Designing an antibody against a bacterial DUF2007 protein

The antibody covers a surface of strands and loops on its target, a bacterial DUF2007 domain-containing protein. Hydrophobic side chains lie there among arginines, acidic residues and exposed backbone.

Target sequence: MSDQEAAVAELERVGFRVVRRTSALVFLVHPEYPGLLVRVGTVFVVAERDGVEQARQRLETLDVETLLGRAKEQRTEPME

Starting antibody Fv: VH: QVQLQQSAAELARPGASVKMSCKASGYTSTNYFMHWVKQRPGQGLEWIGYIDMFEGITEYNQNFKDKTTLTADKSSSTAYMQLNSLTSEDSAVYYCARDNILNRIDYWGQGTLVTVSA VL: DIVLTQSPASLAVSLGQRATISCRASESVIFNGKNFLNWFQQTPGQPPKLLIYGASNLESGVPARFSGSGSGTDFSLNIHPMEEDDTAMYFCQQLKNSPTTFGGGTKLEIK

This is the structural model for those sequences.
């Protein structure tokens, strides 16, 4: 199992769903975090919201709780 | 409003290279892929590849990997395509097209005509 | 690669009638329960314009006389009623697998 496959499996285990896959990238969303997009590349896992990076980790050291840290602080509803 | 503005038509000789641009406006370009598509006169659409505007990851159609180079400048929201070692087979209109990553290619540039002649 | 085969290659339809264009994929374009099959219109000298995404979802600003149906490998684009502005080339496109691929196109004209 590649590091990319392992990272995707861990994200799926905690409720992320794959919404798009290319040969280099896998994109996942989570129903509890509307607007959050997680991209799994060949080196990094990146959490982003509206194109702005929230967190970044290397594939081999993925810690989903830390990856979600800043994203968990944001509410699911639109800002005023 | 979303707009993809492509650079002007190119006239080039065989063996030369050309580099064209696609400037995105009206949206946050790092949320999208930029695809490039070739269309020869009176013919269908042929996918060249895409670039991820977020961090510049590319993927190429195998038929174009030795012909093309895709780059992007995130700060100016501009994608670039370079065609190398031009032949008459490269004479075509080249489109950039935005992919929302989730489910569709929704906007296209106006196209850049490349004409290769001796 | 996923090959998309469109039929017919050319179609002439009277004003007000129904035009139906077929797209068959060499393998399923379903990913995670959704069809990654899109339809584009292209008039001469213009870029393609998205009509339908996800097999059946009408893109914003596209007239309701356009509709898409099908799933998996067999898809149709319907235009009813046919209007003069609908004279164009039509392409299906799959976005499930790399390389993304297009159908060969269908030329639609007023009879």
């Amino acid at each position: 199992m590649s590091d990319q496959e392992a990272a995707v499996a861990e994200l799926e285990r905690v409720g992320f769903r794959v919404v798009r896959r290319t040969s280099a990238l896998v994109f996942l969303v989570h129903p509890e975090y509307p607007g959050l997009l997680v991209r799994v590349g060949t080196v990094f896992v990146v959490a982003e919201r509206d194109g702005v990076e929230q967190a970044r980790q290397r594939l081999e050291t993925l810690d989903v709780e830390t990856l979600l840290g800043r994203a968990k602080e944001q509410r699911t509803e639109p800002m005023e | 409003q979303v707009q993809l503005q492509q650079s002007a038509a190119e006239l080039a000789r065989p063996g030369a290279s050309v580099k064209m641009s696609c400037k995105a406006s009206g949206y946050t370009s790092t949320n999208y892929f930029m695809h490039w598509v070739k269309q020869r006169p009176g013919q269908g659409l042929e996918w060249i590849g895409y670039i991820d505007m977020f961090e510049g990851i590319t993927e190429y159609n195998q038929n174009f990997k030795d012909k093309t180079t895709l780059t992007a400048d995130k700060s100016s929201s501009t994608a670039y395509m370079q065609l190398n070692s031009l032949t008459s087979e490269d004479s075509a209109v080249y489109y950039c097209a935005r992919d929302n990553i989730l489910n569709r290619i929704d906007y296209w540039g106006q196209g850049t005509l490349v004409t290769v002649s001796a | 690669d996923i090959v998309l085969t469109q039929s017919p290659a050319s179609l002439a339809v009277s004003l007000g009638q129904r035009a139906t264009i077929s797209c068959r994929a060499s393998e399923s374009v379903i990913f995670n329960g959704k069809n990654f099959l899109n339809w584009f219109q292209q008039t001469p000298g213009q870029p393609p314009k998205l009509l339908i995404y996800g097999a059946s979802n009408l893109e914003s600003g596209v007239p309701a006389r356009f509709s898409g149906s099908g799933s998996g490998t067999d898809f149709s684009l319907n235009i009813h009623p046919m209007e003069e502005d609908d004279t164009a080339m039509y392409f299906c496109q799959q976005l499930k697998n790399s390389p993304t691929t297009f159908g060969g196109g269908t030329k639609l004209e007023i009879k």

Antibody residues are marked VH or VL, and each chain is numbered sequentially. All structures and changes in binding here come from computation, with nothing measured. Each variant is built from and compared with the current lead, initially the starting design.

Q: What happens with VH p.Ile101Thr in CDR-H3?

A: The result is a large predicted loss. VH Ile101 rests against target Arg20 and Phe27, and its backbone hydrogen-bonds to Arg20. The variant cannot be placed reliably on the target. Threonine is smaller and more polar, which suggests that this site needs hydrophobic bulk.

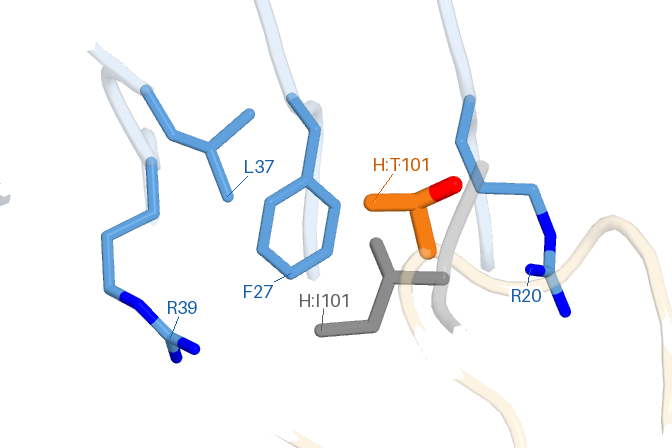
VH p.Ile101Thr is overlaid on the earlier pose near target Arg20 and Phe27, with the old side chain gray, the new one orange and target residues blue. Only one of the repeated predictions is pictured each time, with dashes for its possible hydrogen bonds; a bond that most other predictions lack is treated as absent in the text.

Q: How do VH p.Ile57Ser, p.Asp99Glu and p.Ile101Tyr fare together?

A: They bring a predicted loss. In the lead, VH Ile57 touches target Leu25, VH Asp99 forms a salt bridge with target Arg20, and VH Ile101 covers target Phe27. The new pose is uncertain, so lost packing, a longer acid or a bulky ring could each be responsible.

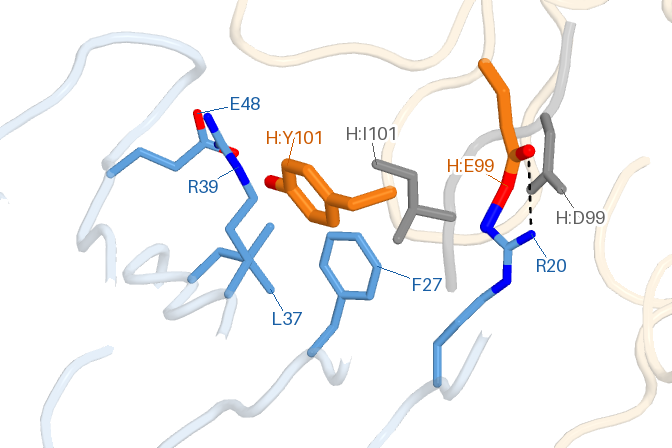
VH p.Ile101Tyr and p.Asp99Glu are shown with target Arg20, Phe27 and Arg39.

Q: What about VH p.Phe33Tyr with VL p.Asn32Phe?

A: A large loss is predicted. VH Phe33 nestles among target Arg20, Thr22, Leu25 and Phe27, while VL Asn32 hydrogen-bonds to the backbone of target Val18. No dependable pose emerges. The added hydroxyl may fit poorly, and phenylalanine's side chain cannot replace asparagine's hydrogen bonding.

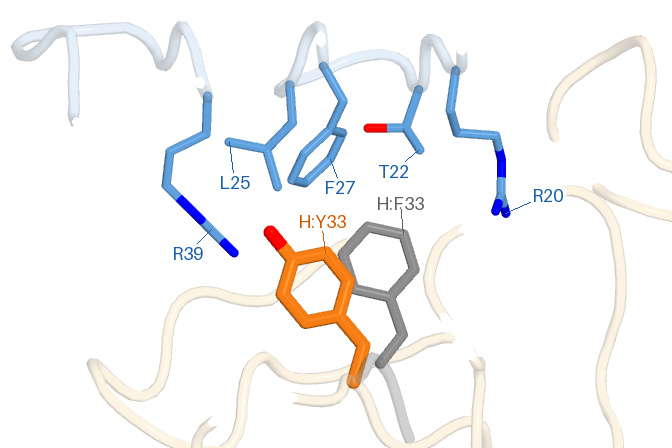
VH p.Phe33Tyr is overlaid on the earlier pose beside target Thr22, Leu25 and Phe27.

Q: What follows from VH p.Phe33His and p.Tyr50Phe?

A: This pair gives a predicted loss. Histidine puts a polar ring at a largely hydrophobic site, and VH position 50 loses the hydroxyl suited to hydrogen-bonding with target Thr22. Either could matter, but the variant's placement is too uncertain to tell.

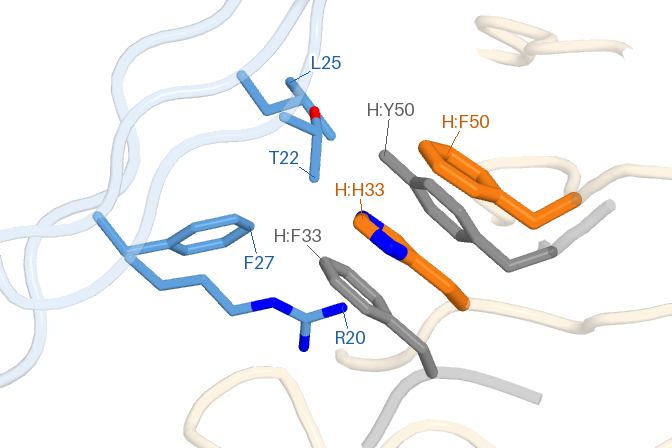
VH p.Phe33His and p.Tyr50Phe appear with target Thr22, Leu25 and Phe27.

Q: What does VL p.Lys34Asn do in CDR-L1?

A: It yields a predicted gain and becomes the current lead. Neither residue makes lasting contact with the target. Elsewhere, VH Phe54 leaves target Glu53 and VH Glu55 loses its salt bridge to target Arg56, so the contacts do not explain the gain.

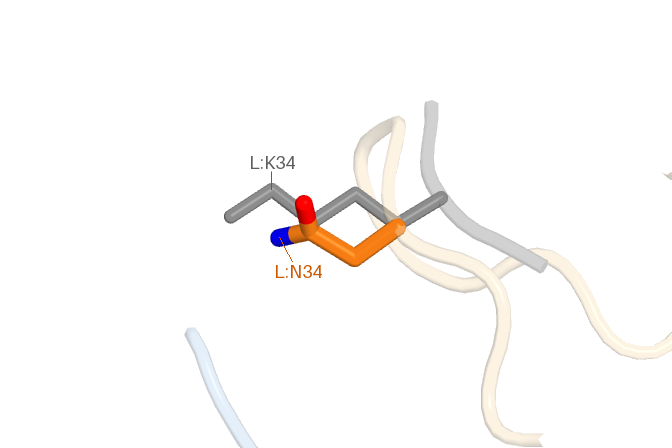
VL p.Lys34Asn is shown with no target residue near enough to draw.

Q: Suppose VH p.Thr28Tyr and p.Asp52Asn join VL p.Phe36Arg?

A: The predicted loss is large. VH Asp52 pairs with target Arg39, while VH Thr28 grazes target Gly51 and VL Phe36 grazes target Val19 and Arg20. The variant has no trustworthy pose. Removing an acid and adding a positive charge plausibly both work against a surface bearing arginines.

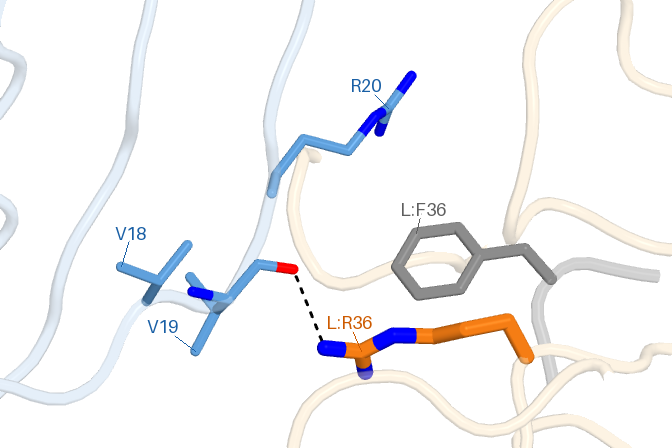
VL p.Phe36Arg is drawn with target Val18, Val19 and Arg20.

Q: How does VH p.Asn103Gln combine with VL p.Asn32Gly and p.Phe36Asp?

A: The combination produces a predicted loss. VL Gly32 gives up the hydrogen bond to target Val18, VL Asp36 makes no stable contact, and VH position 103 stays off the target. VL Leu95 also loses target Arg20, though VH Ile57 gains target Thr42. A looser VL grip may be the cause.

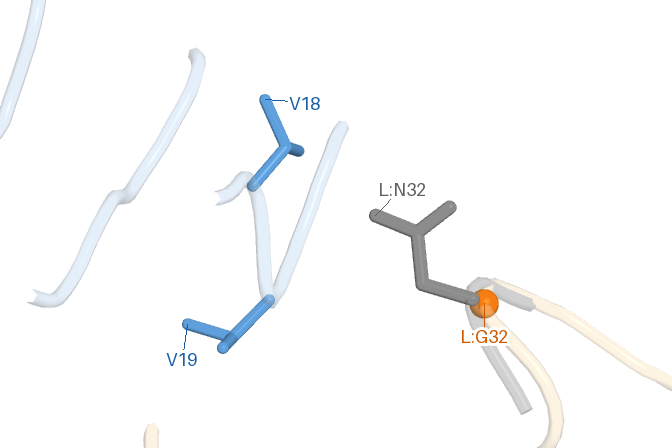
VL p.Asn32Gly appears beside target Val18 and Val19.

Q: What comes of VH p.Glu55His and p.Asp99Trp?

A: They cause a large predicted loss. In the current lead, VH Glu55 pairs with target Arg39 and VH Asp99 with target Arg20. Both acids disappear, and no reliable pose remains. Lost charge pairing is a likely reason, perhaps compounded by tryptophan's bulk.

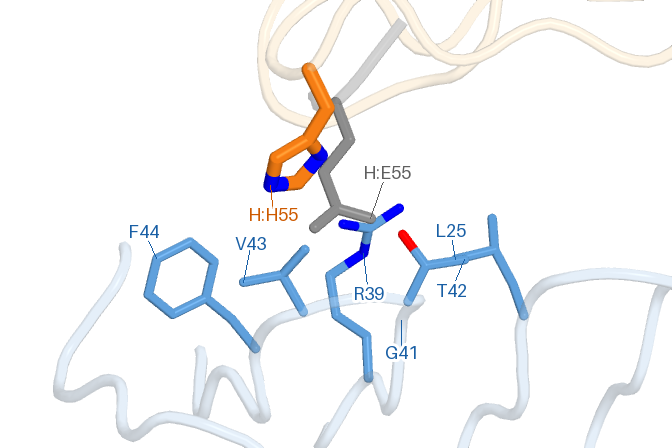
VH p.Glu55His is overlaid on the earlier pose near target Arg39, Thr42 and Phe44.

Q: What is the effect of VH p.Asn31Ser, p.Phe54Leu and p.Glu55Asp?

A: A predicted gain makes this the current lead. VH Ser31 keeps the hydrogen bond to the backbone of target Gly51. VH Leu54 touches target Arg39, where phenylalanine also reached Val46 and Arg56. The shorter acid at VH position 55 switches its salt bridge from target Arg39 to Arg56. No single mutation can be credited.

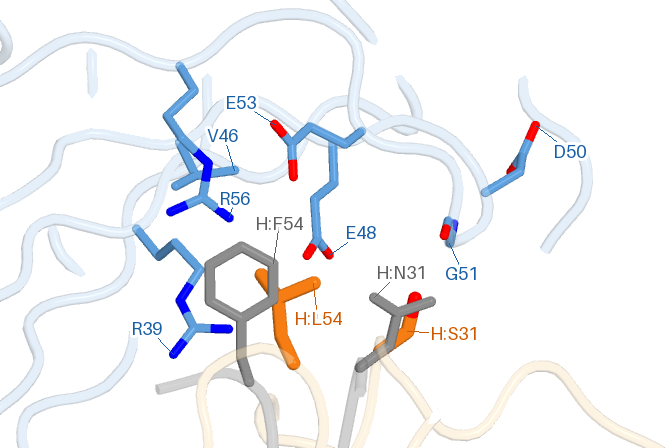
VH p.Phe54Leu and p.Asn31Ser are shown with target Arg39, Val46, Gly51 and Arg56.

Q: And VH p.Phe33Leu with p.Leu102Ile?

A: This variant shows a predicted gain, and both mutations carry forward. VH Leu33 retains target Phe27 but gives up Thr22 and Leu25, while VH Ile102, like the leucine before it, only brushes the target. VH Thr30 gains hydrogen bonds to target Arg39 and Gly51. Perhaps a smaller, still nonpolar residue at VH position 33 lets CDR-H1 settle closer.

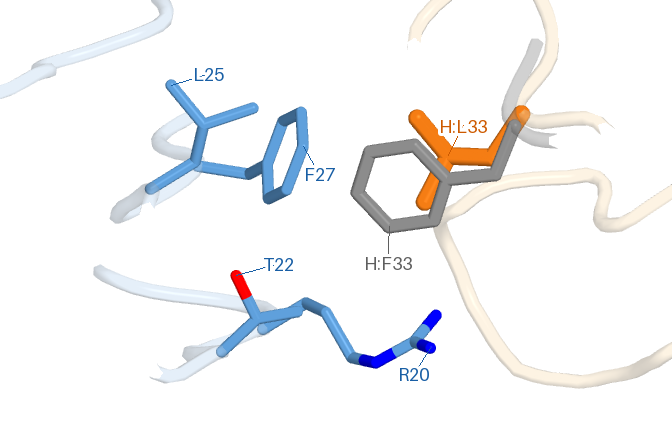
VH p.Phe33Leu is drawn among target Arg20, Thr22, Leu25 and Phe27.

Q: Where do VH p.Asp55Glu, p.Ile101Met and p.Ile105Thr take the design?

A: They deliver a predicted gain and form the new lead. VH Glu55 trades the salt bridge with target Arg56 for hydrogen bonds to Thr42 and the backbone from Thr42 through Phe44. VH Met101 keeps its backbone bond to target Arg20 and its contact with Phe27, reaching Arg39 instead of Leu37. VH position 105 remains out of contact. Longer, flexible side chains may help, though their effects are not separated.

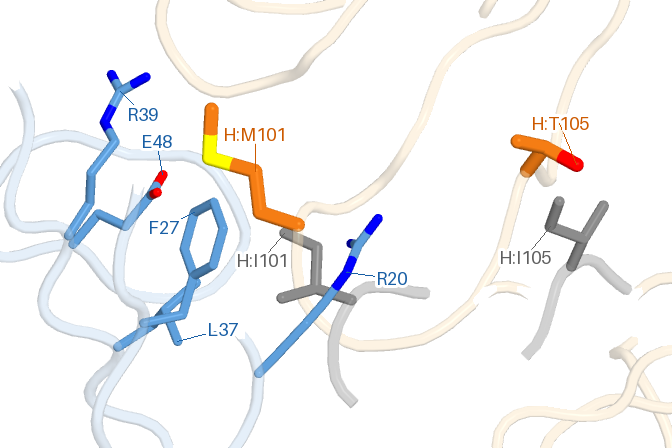
VH p.Ile101Met and p.Ile105Thr appear with target Arg20, Phe27, Leu37 and Arg39.

Q: How does VH p.Asn100His fare?

A: A loss is predicted. VH Asn100 skims target Leu37, whereas histidine finds no steady partner. VH Thr30 and Met101 both lose target Arg39, although VH Leu54 gains target Phe44. The asparagine may help shape CDR-H3.

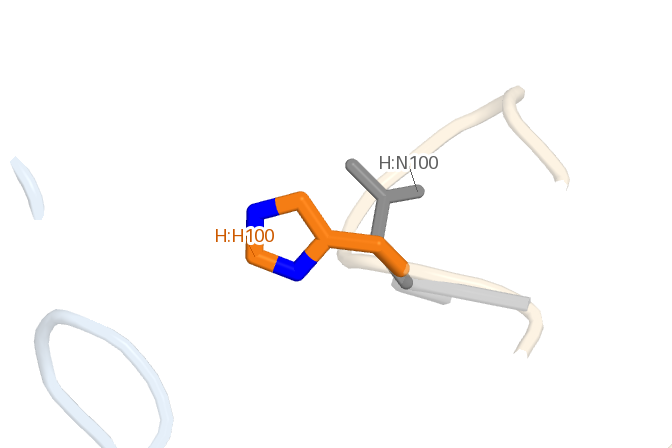
VH p.Asn100His is shown with no target residue within drawing range.

Q: What happens with VL p.Leu95Arg in CDR-L3?

A: It brings a large predicted loss. Leucine lies against target Arg20, and its replacement puts a positive charge beside that residue. Repulsion is the likely explanation, and a new contact between VH Glu59 and target Ser23 does not compensate.

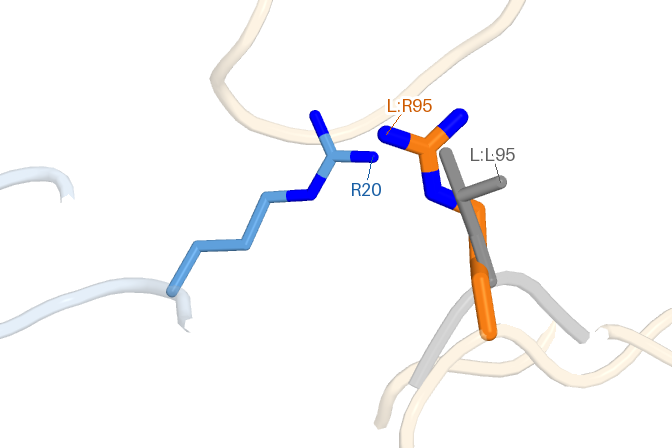
VL p.Leu95Arg is drawn beside target Arg20.

Q: What does VH p.Thr28Asn do?

A: Predicted binding is essentially unchanged, and the lead stays. Both residues only graze target Gly51, suggesting that this peripheral position accepts either small polar side chain.

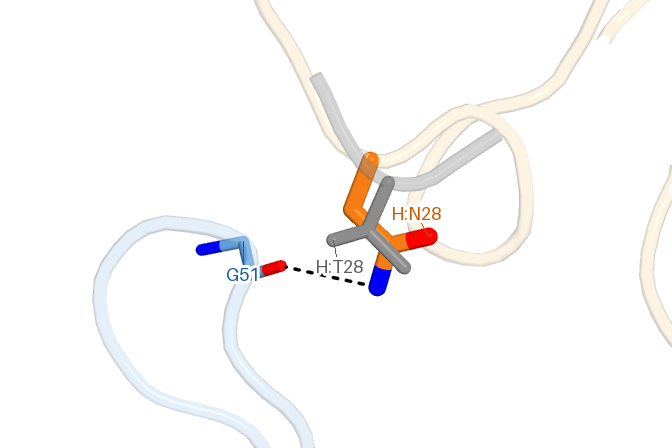
VH p.Thr28Asn appears near target Gly51.

Q: What about VH p.Tyr50Leu, p.Leu54Thr and p.Ile57Phe in CDR-H2?

A: Together they give a large predicted loss. VH Leu50 loses tyrosine's hydrogen bond to target Thr22 and its packing against Thr22 and Leu25. VH Thr54 only brushes target Arg39 and Arg56, which leucine rested against. VH Phe57 meets target Ala24 instead of Leu25 and Thr42. VH Thr30 and Ser31 lose hydrogen bonds too, so the disruption seems to spread into CDR-H1.

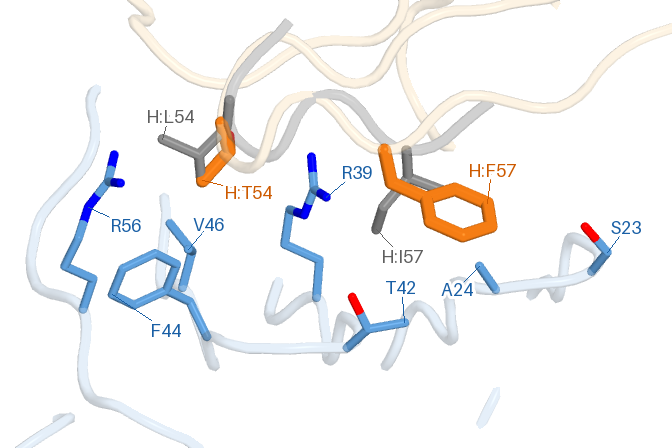
VH p.Leu54Thr and p.Ile57Phe are shown with target Ala24, Arg39, Thr42 and Arg56.

Q: What results from VL p.Phe36Leu?

A: The prediction is about level, so the mutation is not kept. Leucine lies against target Arg20 as phenylalanine does in the lead, which may be enough here. VH Thr30 and Met101 lose their backbone hydrogen bonds and VH Leu33 loses target Leu25, with no evident net cost.

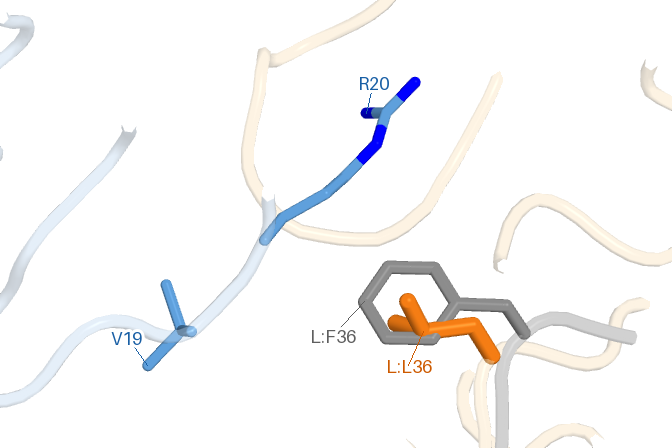
VL p.Phe36Leu is drawn with target Val19 and Arg20.

The best design overall is the lead formed by VH p.Asp55Glu, p.Ile101Met and p.Ile105Thr, a large predicted gain over the start with a confidently modelled interface. It carries VH p.Asn31Ser, p.Phe33Leu, p.Phe54Leu, p.Ile101Met, p.Leu102Ile and p.Ile105Thr, plus VL p.Lys34Asn. VH position 55 is back to its original glutamate.

Final sequence: VH: QVQLQQSAAELARPGASVKMSCKASGYTSTSYLMHWVKQRPGQGLEWIGYIDMLEGITEYNQNFKDKTTLTADKSSSTAYMQLNSLTSEDSAVYYCARDNMINRTDYWGQGTLVTVSA VL: DIVLTQSPASLAVSLGQRATISCRASESVIFNGNNFLNWFQQTPGQPPKLLIYGASNLESGVPARFSGSGSGTDFSLNIHPMEEDDTAMYFCQQLKNSPTTFGGGTKLEIK

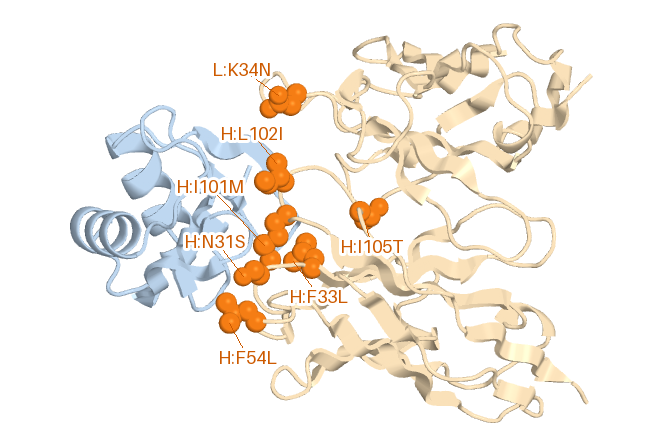
The final complex shows the target in pale blue and the antibody in pale orange, with side chains that differ from the start as orange spheres.

The predictions favor surrounding target Arg20 with an acid at VH 99 and nonpolar side chains at VL 31, 36 and 95. Target Arg39 is best met by an acid at VH 52 and leucine at VH 54. Around target Leu25 and Phe27, they favor nonaromatic hydrophobic residues at VH 33, 57 and 101. Hydrogen bonds complete the interface: VH Tyr50 to target Thr22, VH Glu59 to target Ser23, VH Glu55 to target Thr42 through Phe44, VH Ser31 to target Glu48 and Gly51, and VL Asn32 to target Val18.

The predictions argue most clearly against a positive charge at VL 95 and a small polar residue at VH 101, and also against histidine at VH 100. Removing the interface acids, placing polar rings at VH 33 or replacing VH Tyr50 looks unfavorable too, although that evidence comes only from combined mutations.